# Swapping side chains in an antibody against cytochrome b5

The surface this antibody covers on Rhabditomorpha cytochrome b5 centers on a short helix with both acidic and hydrophobic side chains. It extends to a nearby acidic loop and the C-terminal tail.

Target sequence: MSDSIITRSEVNMHCSEDDCWIIVGNYVYDVTKFVDLHPGGPEILLEFAGGDATDAFESVGHSMCARMMLTKFKIGSLPEDERPDFIQAEYITHAKISLPMAH

Starting antibody Fv: VH: QVQLQQSGPRLVRPSQTLSLTCAISGDSITSNYASWSWIRQSPSRGLEWLGRTYVGSNPRNDYAVSVKSRITVNPDTSRNQFTLQLNSVTPEDTALYYCARIVRIISGGVLILVDYWGQGTLVTVSS VL: QSALTQPASVSGSPGQSITISCTGTSSDIGGKYNVNWYQQHPDKAPKVLLYENNKRASGVSSRFSGSKSGNTASLTISGLQAEDQADYHCSSYARGRGYVFGGGTKLTVL

Co-folded model of the target and the binder:
């Protein structure tokens, strides 16, 4: 098992429907083969292609199954100086956008 | 509350560049929770997404294939605005142009949806 | 050209139910992509009606419902009212093309 160091700049180059890498927390995932299988819709995952999906991933309150499924796509880690200062519960509960949707 | 205010000329001659500006109030163009888009509407084609700019932690521009060779969407973070430039226009580019916000992340999860629209600018391309 | 096909017009009488279709391909609606619906009254910008195929935006009556099967999404309006007279647009992401809309449907309430 190789645990390569992958910069945010390198992740940004993988931002297409056929080459989709995302960052969640400290880690980089190649989710290209999962895009069409994503339960919430492929476009939800593609929105974060080449970028940091941590806020999005944590805002849903994912099950242990979702986190375990993600591990099989892991291809590396961010360098220590690019890793977020992660306070998971606080930023999810203060999302800035409210949409007029049914309750 | 979020408001999108459009400005720009209403008449453009063929082969020229159509330029429109959208000023954002009540939100920041640099938000990680939204991206900023241009959408046009005509009787023959209905609503047509043209492109967008995301100016968050991983900046990205995306353009519709139909206009990709002619379009630029430019953010101006100092003025909290973004612009549409559409080059080499023809009469088929005559339409009602909207700027819009596309949500990415909301308090209840992740969602890709147009939730705010500008007032619209009818642009006529004619001699 | 719209990537999603909608009927150009639909009509109904007050109290009736009507359905507006939105048909795409396996590269959009048929490929697990979510469908949103927008309502547009004359001389107004569109506004969100339904999102994620069948969820109503805040303040939207339960008379509006959505469904999706195969390559086709449907908007159903029950108990038609005069104020429902408007244009209705569906949207989806389309692989290789980005966000796409249907051509729009004009609903007339007779």
């Amino acid at each position: 098992m190789s645990d390569s160091i992958i910069t945010r700049s390198e992740v940004n180059m993988h931002c297409s429907e056929d080459d989709c890498w995302i960052i969640v927390g400290n880690y980089v995932y190649d989710v290209t083969k999962f895009v069409d299988l994503h339960p919430g819709g492929p476009e939800i995952l593609l929105e974060f292609a080449g970028g940091d999906a941590t806020d999005a991933f944590e805002s849903v309150g994912h099950s242990m199954c979702a986190r375990m499924m993600l591990t099989k796509f892991k291809i590396g880690s961010l360098p220590e100086d690019e890793r977020p200062d992660f306070i998971q519960a606080e930023y999810i509960t203060h999302a800035k956008i409210s949409l007029p949707m049914a309750h | 509350q979020v408001q999108l205010q459009q400005s720009g000329p209403r008449l453009v001659r063929p082969s020229q560049t159509l330029s429109l500006t959208c000023a954002i109030s009540g939100d920041s163009i640099t938000s990680n929770y939204a991206s900023w888009s241009w959408i046009r509407q005509s009787p023959s084609r209905g609503l047509e997404w043209l492109g967008r700019t995301y100016v968050g932690s991983n900046p990205r521009n995306d353009y519709a294939v139909s206009v990709k060779s002619r379009i630029t969407v430019n953010p101006d973070t100092s003025r909290n605005q973004f612009t549409l430039q559409l080059n080499s226009v023809t009469p088929e580019d005559t339409a009602l142009y909207y700027c819009a916000r596309i949500v990415r992340i909301i308090s209840g999860g992740v969602l890709i949806l147009v939730d705010y629209w500008g007032q619209g600018t009818l642009v006529t391309v004619s001699s | 050209q719209s990537a999603l096909t909608q009927p150009a017009s639909v009509s109904g009488s007050p109290g009736q139910s009507i359905t507006i279709s939105c048909t795409g391909t396996s590269s959009d609606i048929g490929g697990k992509y979510n469908v949103n619906w927008y309502q547009q009254h004359p001389d107004k910008a569109p506004k969100v009606l339904l999102y994620e195929n069948n969820k109503r935006a805040s303040g939207v009556s339960s008379r509006f419902s959505g469904s999706k099967s195969g390559n086709t999404a449907s908007l159903t309006i029950s108990g038609l009212q005069a104020e429902d007279q408007a244009d209705y647009h569906c949207s989806s992401y389309a692989r290789g093309r980005g966000y796409v809309f249907g051509g729009g449907t004009k609903l007339t309430v007779l």

All structures and outcomes here are computed predictions, with no assay behind them. Numbering is sequential along each chain, and antibody residues are marked heavy or light.

Initially, heavy R52 and R104 form salt bridges with target E47, while light R95 pairs with target D18 and D36. Each candidate is built from, and compared with, the best design so far, called the reference.

## Candidate 1: heavy R104Y

Heavy R104, in CDR-H3, becomes tyrosine. Besides its salt bridge, the arginine hydrogen-bonds to the backbone of target E47 and rests against F48.

The prediction is a much worse binder, and the reference stays. No reliable pose emerges. In this loop, a neutral ring probably cannot make up for the lost charge pairing.

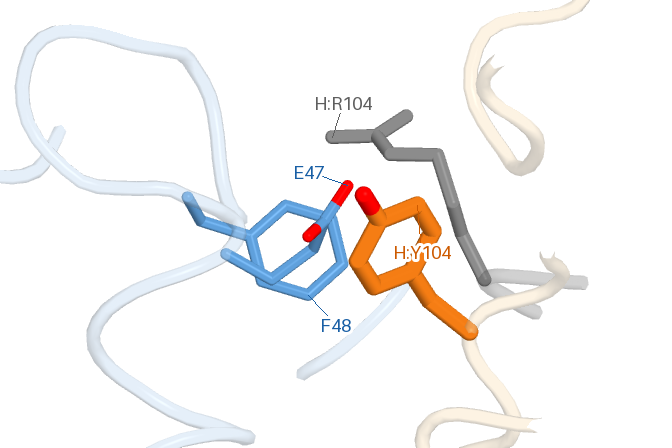
Heavy R104Y overlaid on the earlier pose, with the old side chain gray, the new one orange, and target E47 and F48 blue. Dashes in these pictures mark polar contacts in a single prediction; the text follows the consensus of the predictions, so the two can differ.

## Candidate 2: heavy V114F

Heavy V114, a CDR-H3 residue with no consistent target contact, becomes phenylalanine.

Predicted engagement of the target intensifies, and this candidate becomes the reference. The phenylalanine makes no lasting contact either, and heavy Y33 loses touch with target I97. The contacts do not explain the gain, though the larger side chain may support the loop's shape.

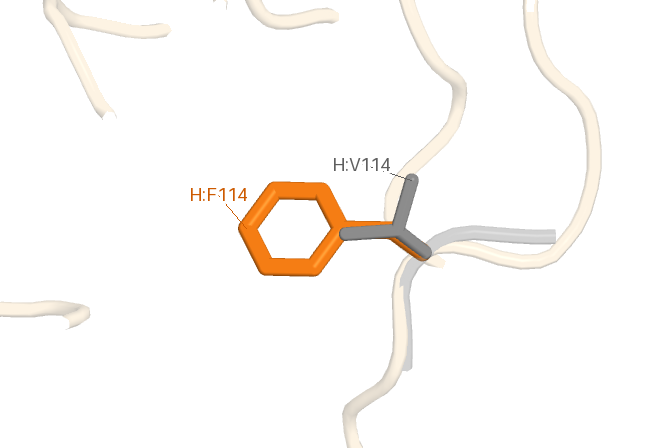
Heavy V114F, with no target residue close enough to draw.

## Candidate 3: heavy G108E

Glutamate replaces heavy G108, which grazes target S59 from CDR-H3.

Computed affinity is far lower than the reference's, so the swap is dropped. The antibody cannot be placed with confidence. This version of the loop may need glycine's flexibility, or may hold the new charge too near the acidic surface.

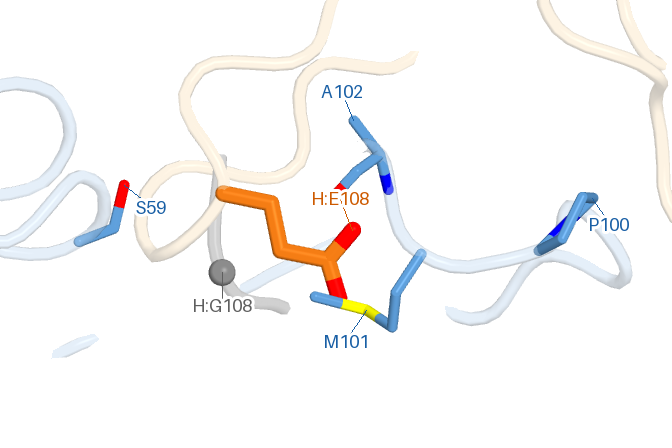
Heavy G108E overlaid on the earlier pose, near target S59, P100, M101 and A102.

## Candidate 4: heavy R104Y

Tyrosine again replaces heavy R104, now with heavy F114 present. The arginine still pairs with target E47 and lies against F48.

Predicted binding strength shrinks sharply, and the reference holds. The pose is again uncertain, suggesting that heavy F114 alone does not prepare the loop for tyrosine.

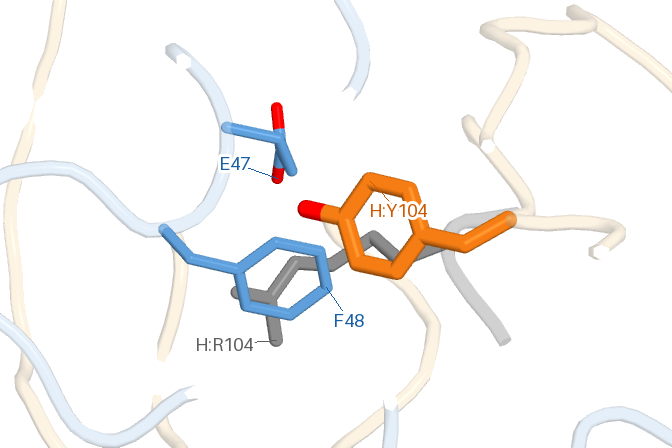
Heavy R104Y overlaid on the earlier pose, beside target E47 and F48.

## Candidate 5: heavy R104Y/G108E/L113P, light K32R

Three swaps fall in CDR-H3, where heavy R104 contacts target E47 and F48, heavy G108 skims target S59, and heavy L113 brushes target L99. In CDR-L1, light K32 has only glancing contacts with target D36, L37, H38, G41 and P42.

This is predicted to be a better binder, and all four swaps enter the reference.

The pose shifts. Heavy Y104 settles against target I44, F48 and A56, a hydrophobic patch suited to an aromatic ring, and light R32 lies along target L37 and P42. Heavy E108 and P113 make no steady contact. Heavy Y33 gains target F48, and heavy N58 trades target D52 for A49 and G50, while heavy I105 and V110 release target F48 and I44, respectively.

Two swaps that were harmful alone thus belong to a favorable combination. Proline may reshape the loop to accommodate them, but no single swap can take the credit.

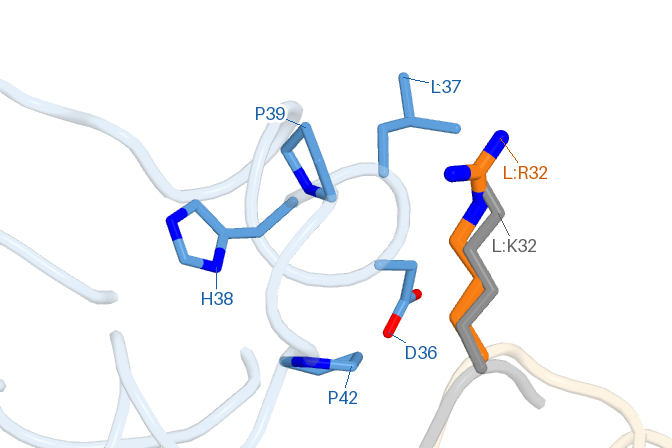
Light K32R beside target D36, L37, H38, P39 and P42.

## Candidate 6: heavy L111I, light Y33F

Heavy L111 in CDR-H3, nestled against target E43, I44 and E47, becomes isoleucine. Light Y33 in CDR-L1, touching target P42 and E43, becomes phenylalanine.

Modelled engagement wanes greatly, and neither swap is kept. No dependable pose is found. Moving a branch and removing a hydroxyl are small changes, so the fit around target E43 may be tight, though either swap could be responsible.

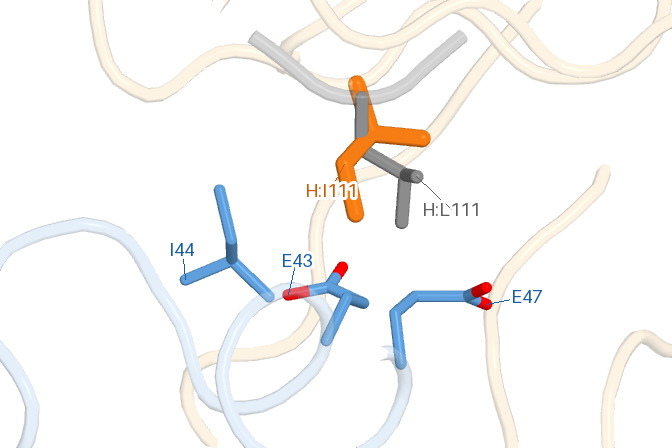
Heavy L111I beside target E43, I44 and E47.

## Candidate 7: heavy T30S

Serine replaces heavy T30, a CDR-H1 residue without steady target contact.

Predicted affinity is similar to that of the reference, which is retained. Serine also stays clear of the target, so the missing methyl group probably matters little.

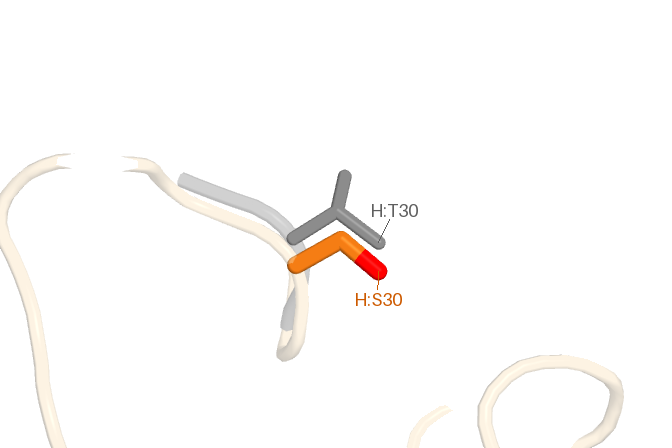
Heavy T30S, with no target residue near enough to show.

## Candidate 8: heavy Y104R

Heavy Y104, seated on target I44, F48 and A56, reverts to arginine.

Computed binding strength shrinks markedly, so tyrosine stays. In a shifted pose, arginine touches target I44 and F48 and regains the E47 salt bridge, but misses A56. Although new contacts form elsewhere, heavy Y33 loses target F48, and heavy N58 loses target A49 and G50. In this background, the arrangement around the ring appears to be worth more than the salt bridge.

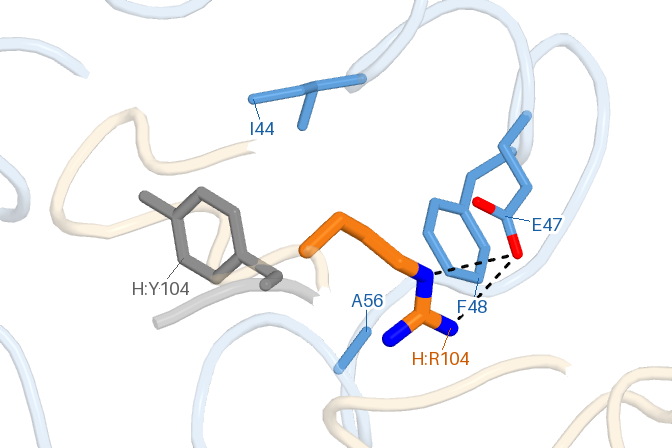
Heavy Y104R near target I44, E47, F48 and A56, with the old binder overlaid on the new pose.

## Candidate 9: light Y93L

Leucine replaces light Y93 in CDR-L3, which hydrogen-bonds to target E17 and presses against E17, E43 and L46.

A far worse binder is predicted, and the swap is discarded. Its placement on the target is unresolved. Leucine lacks both the hydroxyl and the broad ring, and probably cannot link the acidic loop to the helix.

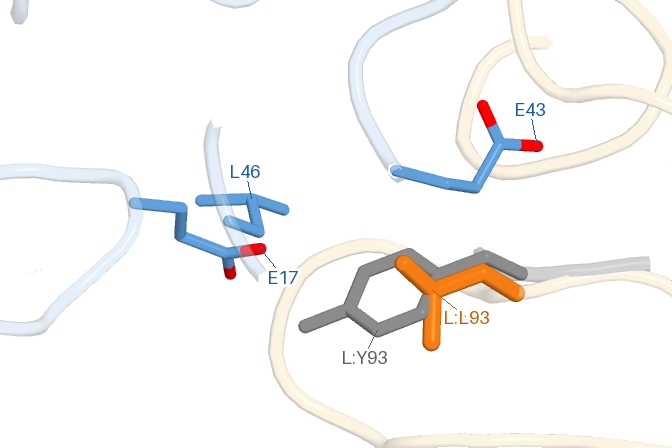
Light Y93L beside target E17, E43 and L46.

## Candidate 10: heavy Y104R, light R32P

Arginine replaces heavy Y104 on the hydrophobic patch, while proline replaces light R32 against target L37 and P42.

Predicted engagement wanes steeply, leaving the reference unchanged. The pose moves, with light P32 meeting target D36 and P42 and heavy R104 pairing with target E47. Heavy Y33 and N58 lose the same contacts as in candidate 8, so removing tyrosine may be explanation enough.

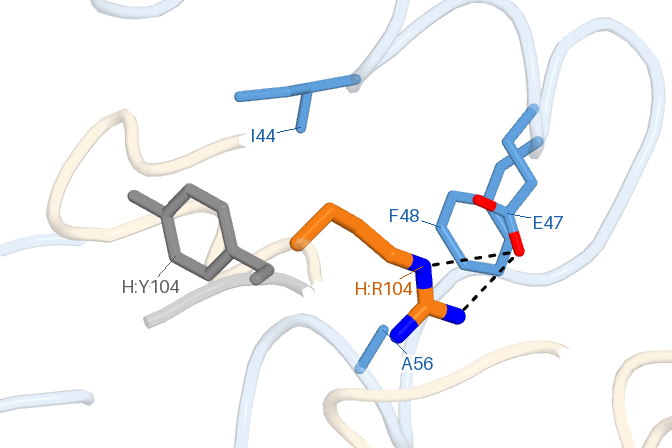
Heavy Y104R with target I44, E47, F48 and A56, the old binder superimposed on the new pose.

## Candidate 11: heavy Y104R, light R32K

Two positions return to their starting residues: heavy Y104, which covers target I44, F48 and A56, and light R32, which contacts target L37 and P42.

Modelled affinity is far below the reference's, and both reversions are rejected. The pose shifts, and light K32 retains only target P42. Heavy R104 recovers its salt bridge and heavy N32 reaches target D55 and S59, but the losses at heavy Y33 and N58 recur. Heavy E108 and P113 apparently cannot sustain the earlier gain by themselves.

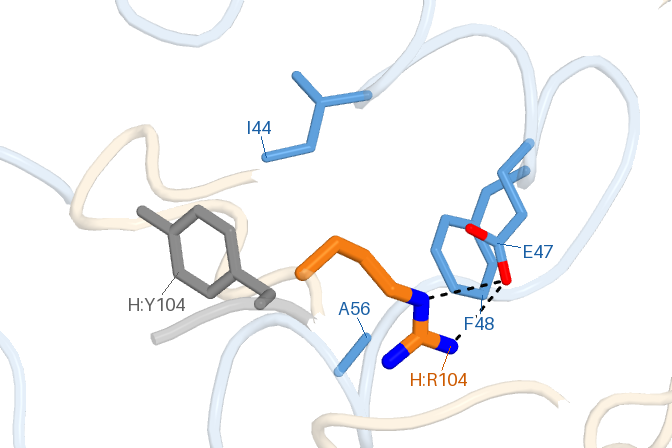
Heavy Y104R beside target I44, E47, F48 and A56, with the old binder placed on the new pose.

## Candidate 12: heavy L111H, light R95I

Histidine replaces heavy L111 against target E43, I44 and E47. Isoleucine replaces light R95 in CDR-L3, which forms salt bridges with target E17, D18 and D36.

Expected binding strength shrinks drastically, and the reference stands. No trustworthy pose results. Isoleucine cannot pair with the acidic cluster, and histidine may fit the helix poorly, but their effects cannot be separated.

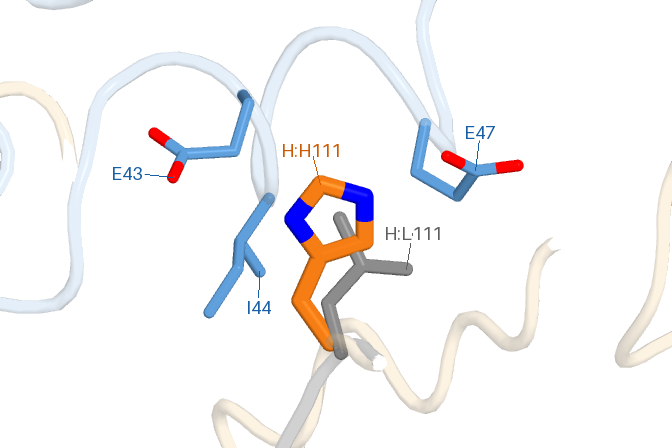
Heavy L111H overlaid on the earlier pose, near target E43, I44 and E47.

## Candidate 13: heavy R60N/G109P, light R32K/A94S

Before these swaps, heavy R60 in CDR-H2 touches target C15 and hydrogen-bonds to the backbone of L46 and A49. Heavy G109 in CDR-H3 grazes target I44 and V60. Light R32 rests on target L37 and P42, and light A94 in CDR-L3 brushes target E17.

The candidate is expected to be a much worse binder and is set aside. Without a reliable pose, the cause is unclear. Asparagine may be too short for arginine's hydrogen bonds, or proline may distort CDR-H3.

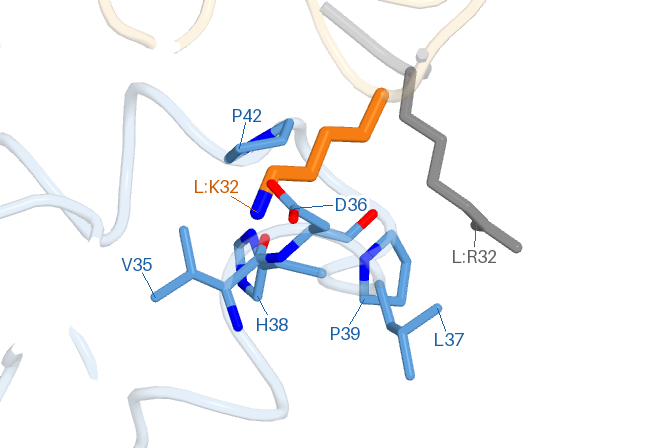
Light R32K overlaid on the earlier pose, near target V35 through P39 and P42.

## Candidate 14: heavy Y104R/I106V/S107G, light R32G

In CDR-H3, heavy Y104 covers the hydrophobic patch, while heavy I106 contacts target D55, A56 and S59, bonding to S59 through its own backbone. Heavy S107 has no steady partner, and light R32 touches target L37 and P42.

With all four swapped, computed engagement wanes, and the reference remains. In the altered pose, heavy R104 contacts target F48 and the E47 backbone, heavy V106 keeps only target D55, and both glycines merely skim the surface. Reduced packing probably contributes, but the contacts do not explain why the decline is milder than with heavy Y104R alone.

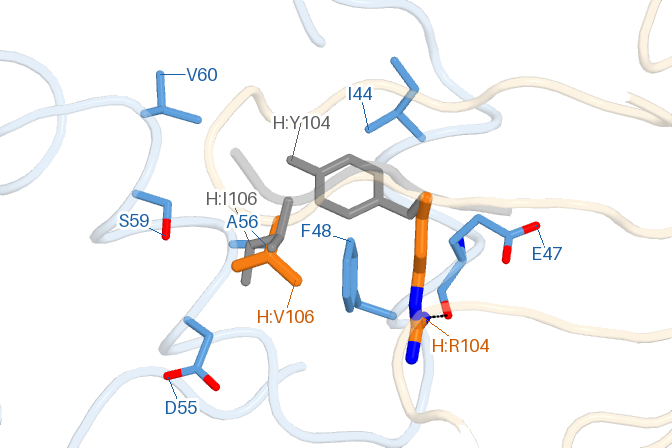
Heavy Y104R/I106V with target I44, E47, F48, D55, A56, S59 and V60.

## Candidate 15: heavy Y104D

Aspartate replaces heavy Y104 over target I44, F48 and A56.

Predicted affinity is much lower than the reference's, so tyrosine is retained. No convincing pose appears. A short, charged side chain probably covers this patch poorly and may be repelled by target E43 and E47.

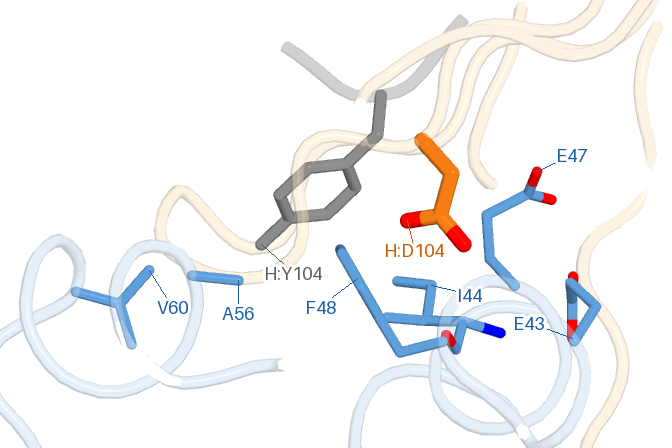
Heavy Y104D overlaid on the earlier pose, near target E43, I44, E47, F48, A56 and V60.

## Candidate 16: heavy T30S/S57G

Heavy T30, without a steady target contact, becomes serine. Heavy S57 in CDR-H2, which brushes target N12 and D52, becomes glycine.

Predicted binding strength grows, and both swaps join the reference. Neither new residue holds a target contact, but heavy Y54 now meets target E47 and hydrogen-bonds to it. Heavy N58 gains a bond to the backbone of target N12 while leaving G51. Because heavy T30S alone was neutral, heavy S57G is the likelier cause, perhaps by letting CDR-H2 bend differently.

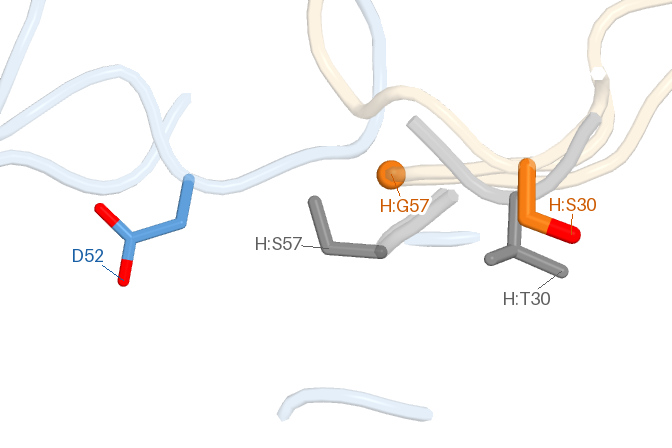
Heavy T30S/S57G with target D52.

## Candidate 17: heavy Y104S/I106W/L111K, light Y99W

These swaps replace heavy Y104 on the hydrophobic patch, heavy I106 at target D55, A56 and S59, and heavy L111 against target E43, I44 and E47. Light Y99, in CDR-L3, only grazes target E43.

The prediction is a far worse binder, and none of the swaps is kept. The complex cannot be modelled with confidence. Changing the size or charge of three packing residues probably disrupts the fit of CDR-H3, although no swap can be singled out.

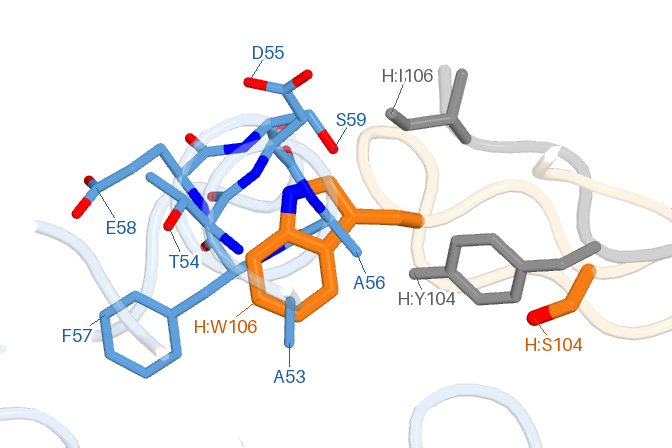
Heavy Y104S/I106W overlaid on the earlier pose, near target A53 through S59.

## The resulting design

The best design is candidate 16, carrying heavy T30S/S57G/R104Y/G108E/L113P/V114F and light K32R. It is predicted to bind far better than the starting antibody, with moderate confidence in the modelled interface.

Final sequence: VH: QVQLQQSGPRLVRPSQTLSLTCAISGDSISSNYASWSWIRQSPSRGLEWLGRTYVGGNPRNDYAVSVKSRITVNPDTSRNQFTLQLNSVTPEDTALYYCARIVYIISEGVLIPFDYWGQGTLVTVSS VL: QSALTQPASVSGSPGQSITISCTGTSSDIGGRYNVNWYQQHPDKAPKVLLYENNKRASGVSSRFSGSKSGNTASLTISGLQAEDQADYHCSSYARGRGYVFGGGTKLTVL

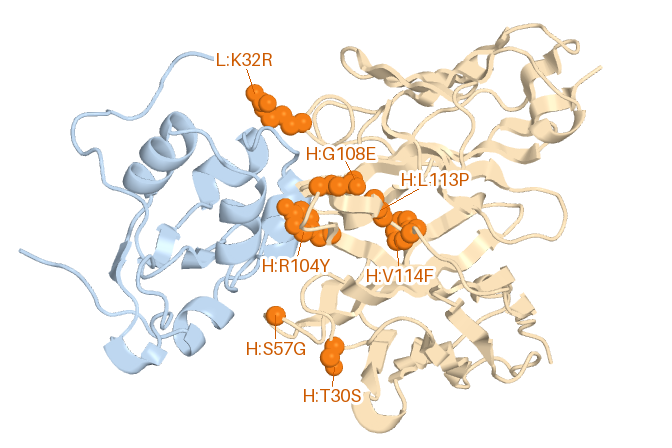
The final complex, with the target pale blue, the binder pale orange, and side chains that differ from the start as orange spheres.

## What this target wants from a binder

The predictions favor hydrophobic packing surrounded by polar contacts. At the center, tyrosine at heavy 104 covers target I44, F48 and A56, with heavy Y33 also meeting target F48. Aliphatic side chains flank it: heavy I106 at target D55 and A56, and heavy L111 along target E43, I44 and E47. Tyrosine is favored at heavy 104 only in the background that includes heavy E108, heavy P113 and light R32, so these are best kept together.

Around that center, the favored design meets acidic residues with positive charges and hydrogen-bond donors. Light R95 pairs with target E17, D18 and D36, light Y93 and N34 bond to target E17 and E43 respectively, and heavy R52 and Y54 hold target E47. Heavy N58 and R60 bond to the target backbone. Of these, only light Y93 was swapped alone.

The predictions disfavor arginine or aspartate at heavy 104 in the remodelled loop, leucine at light 93, and every tested combination that replaces heavy L111, heavy R60 or light R95. They also reward changes that make no direct contact, namely phenylalanine at heavy 114 and probably glycine at heavy 57, which may help the loops present their contact residues.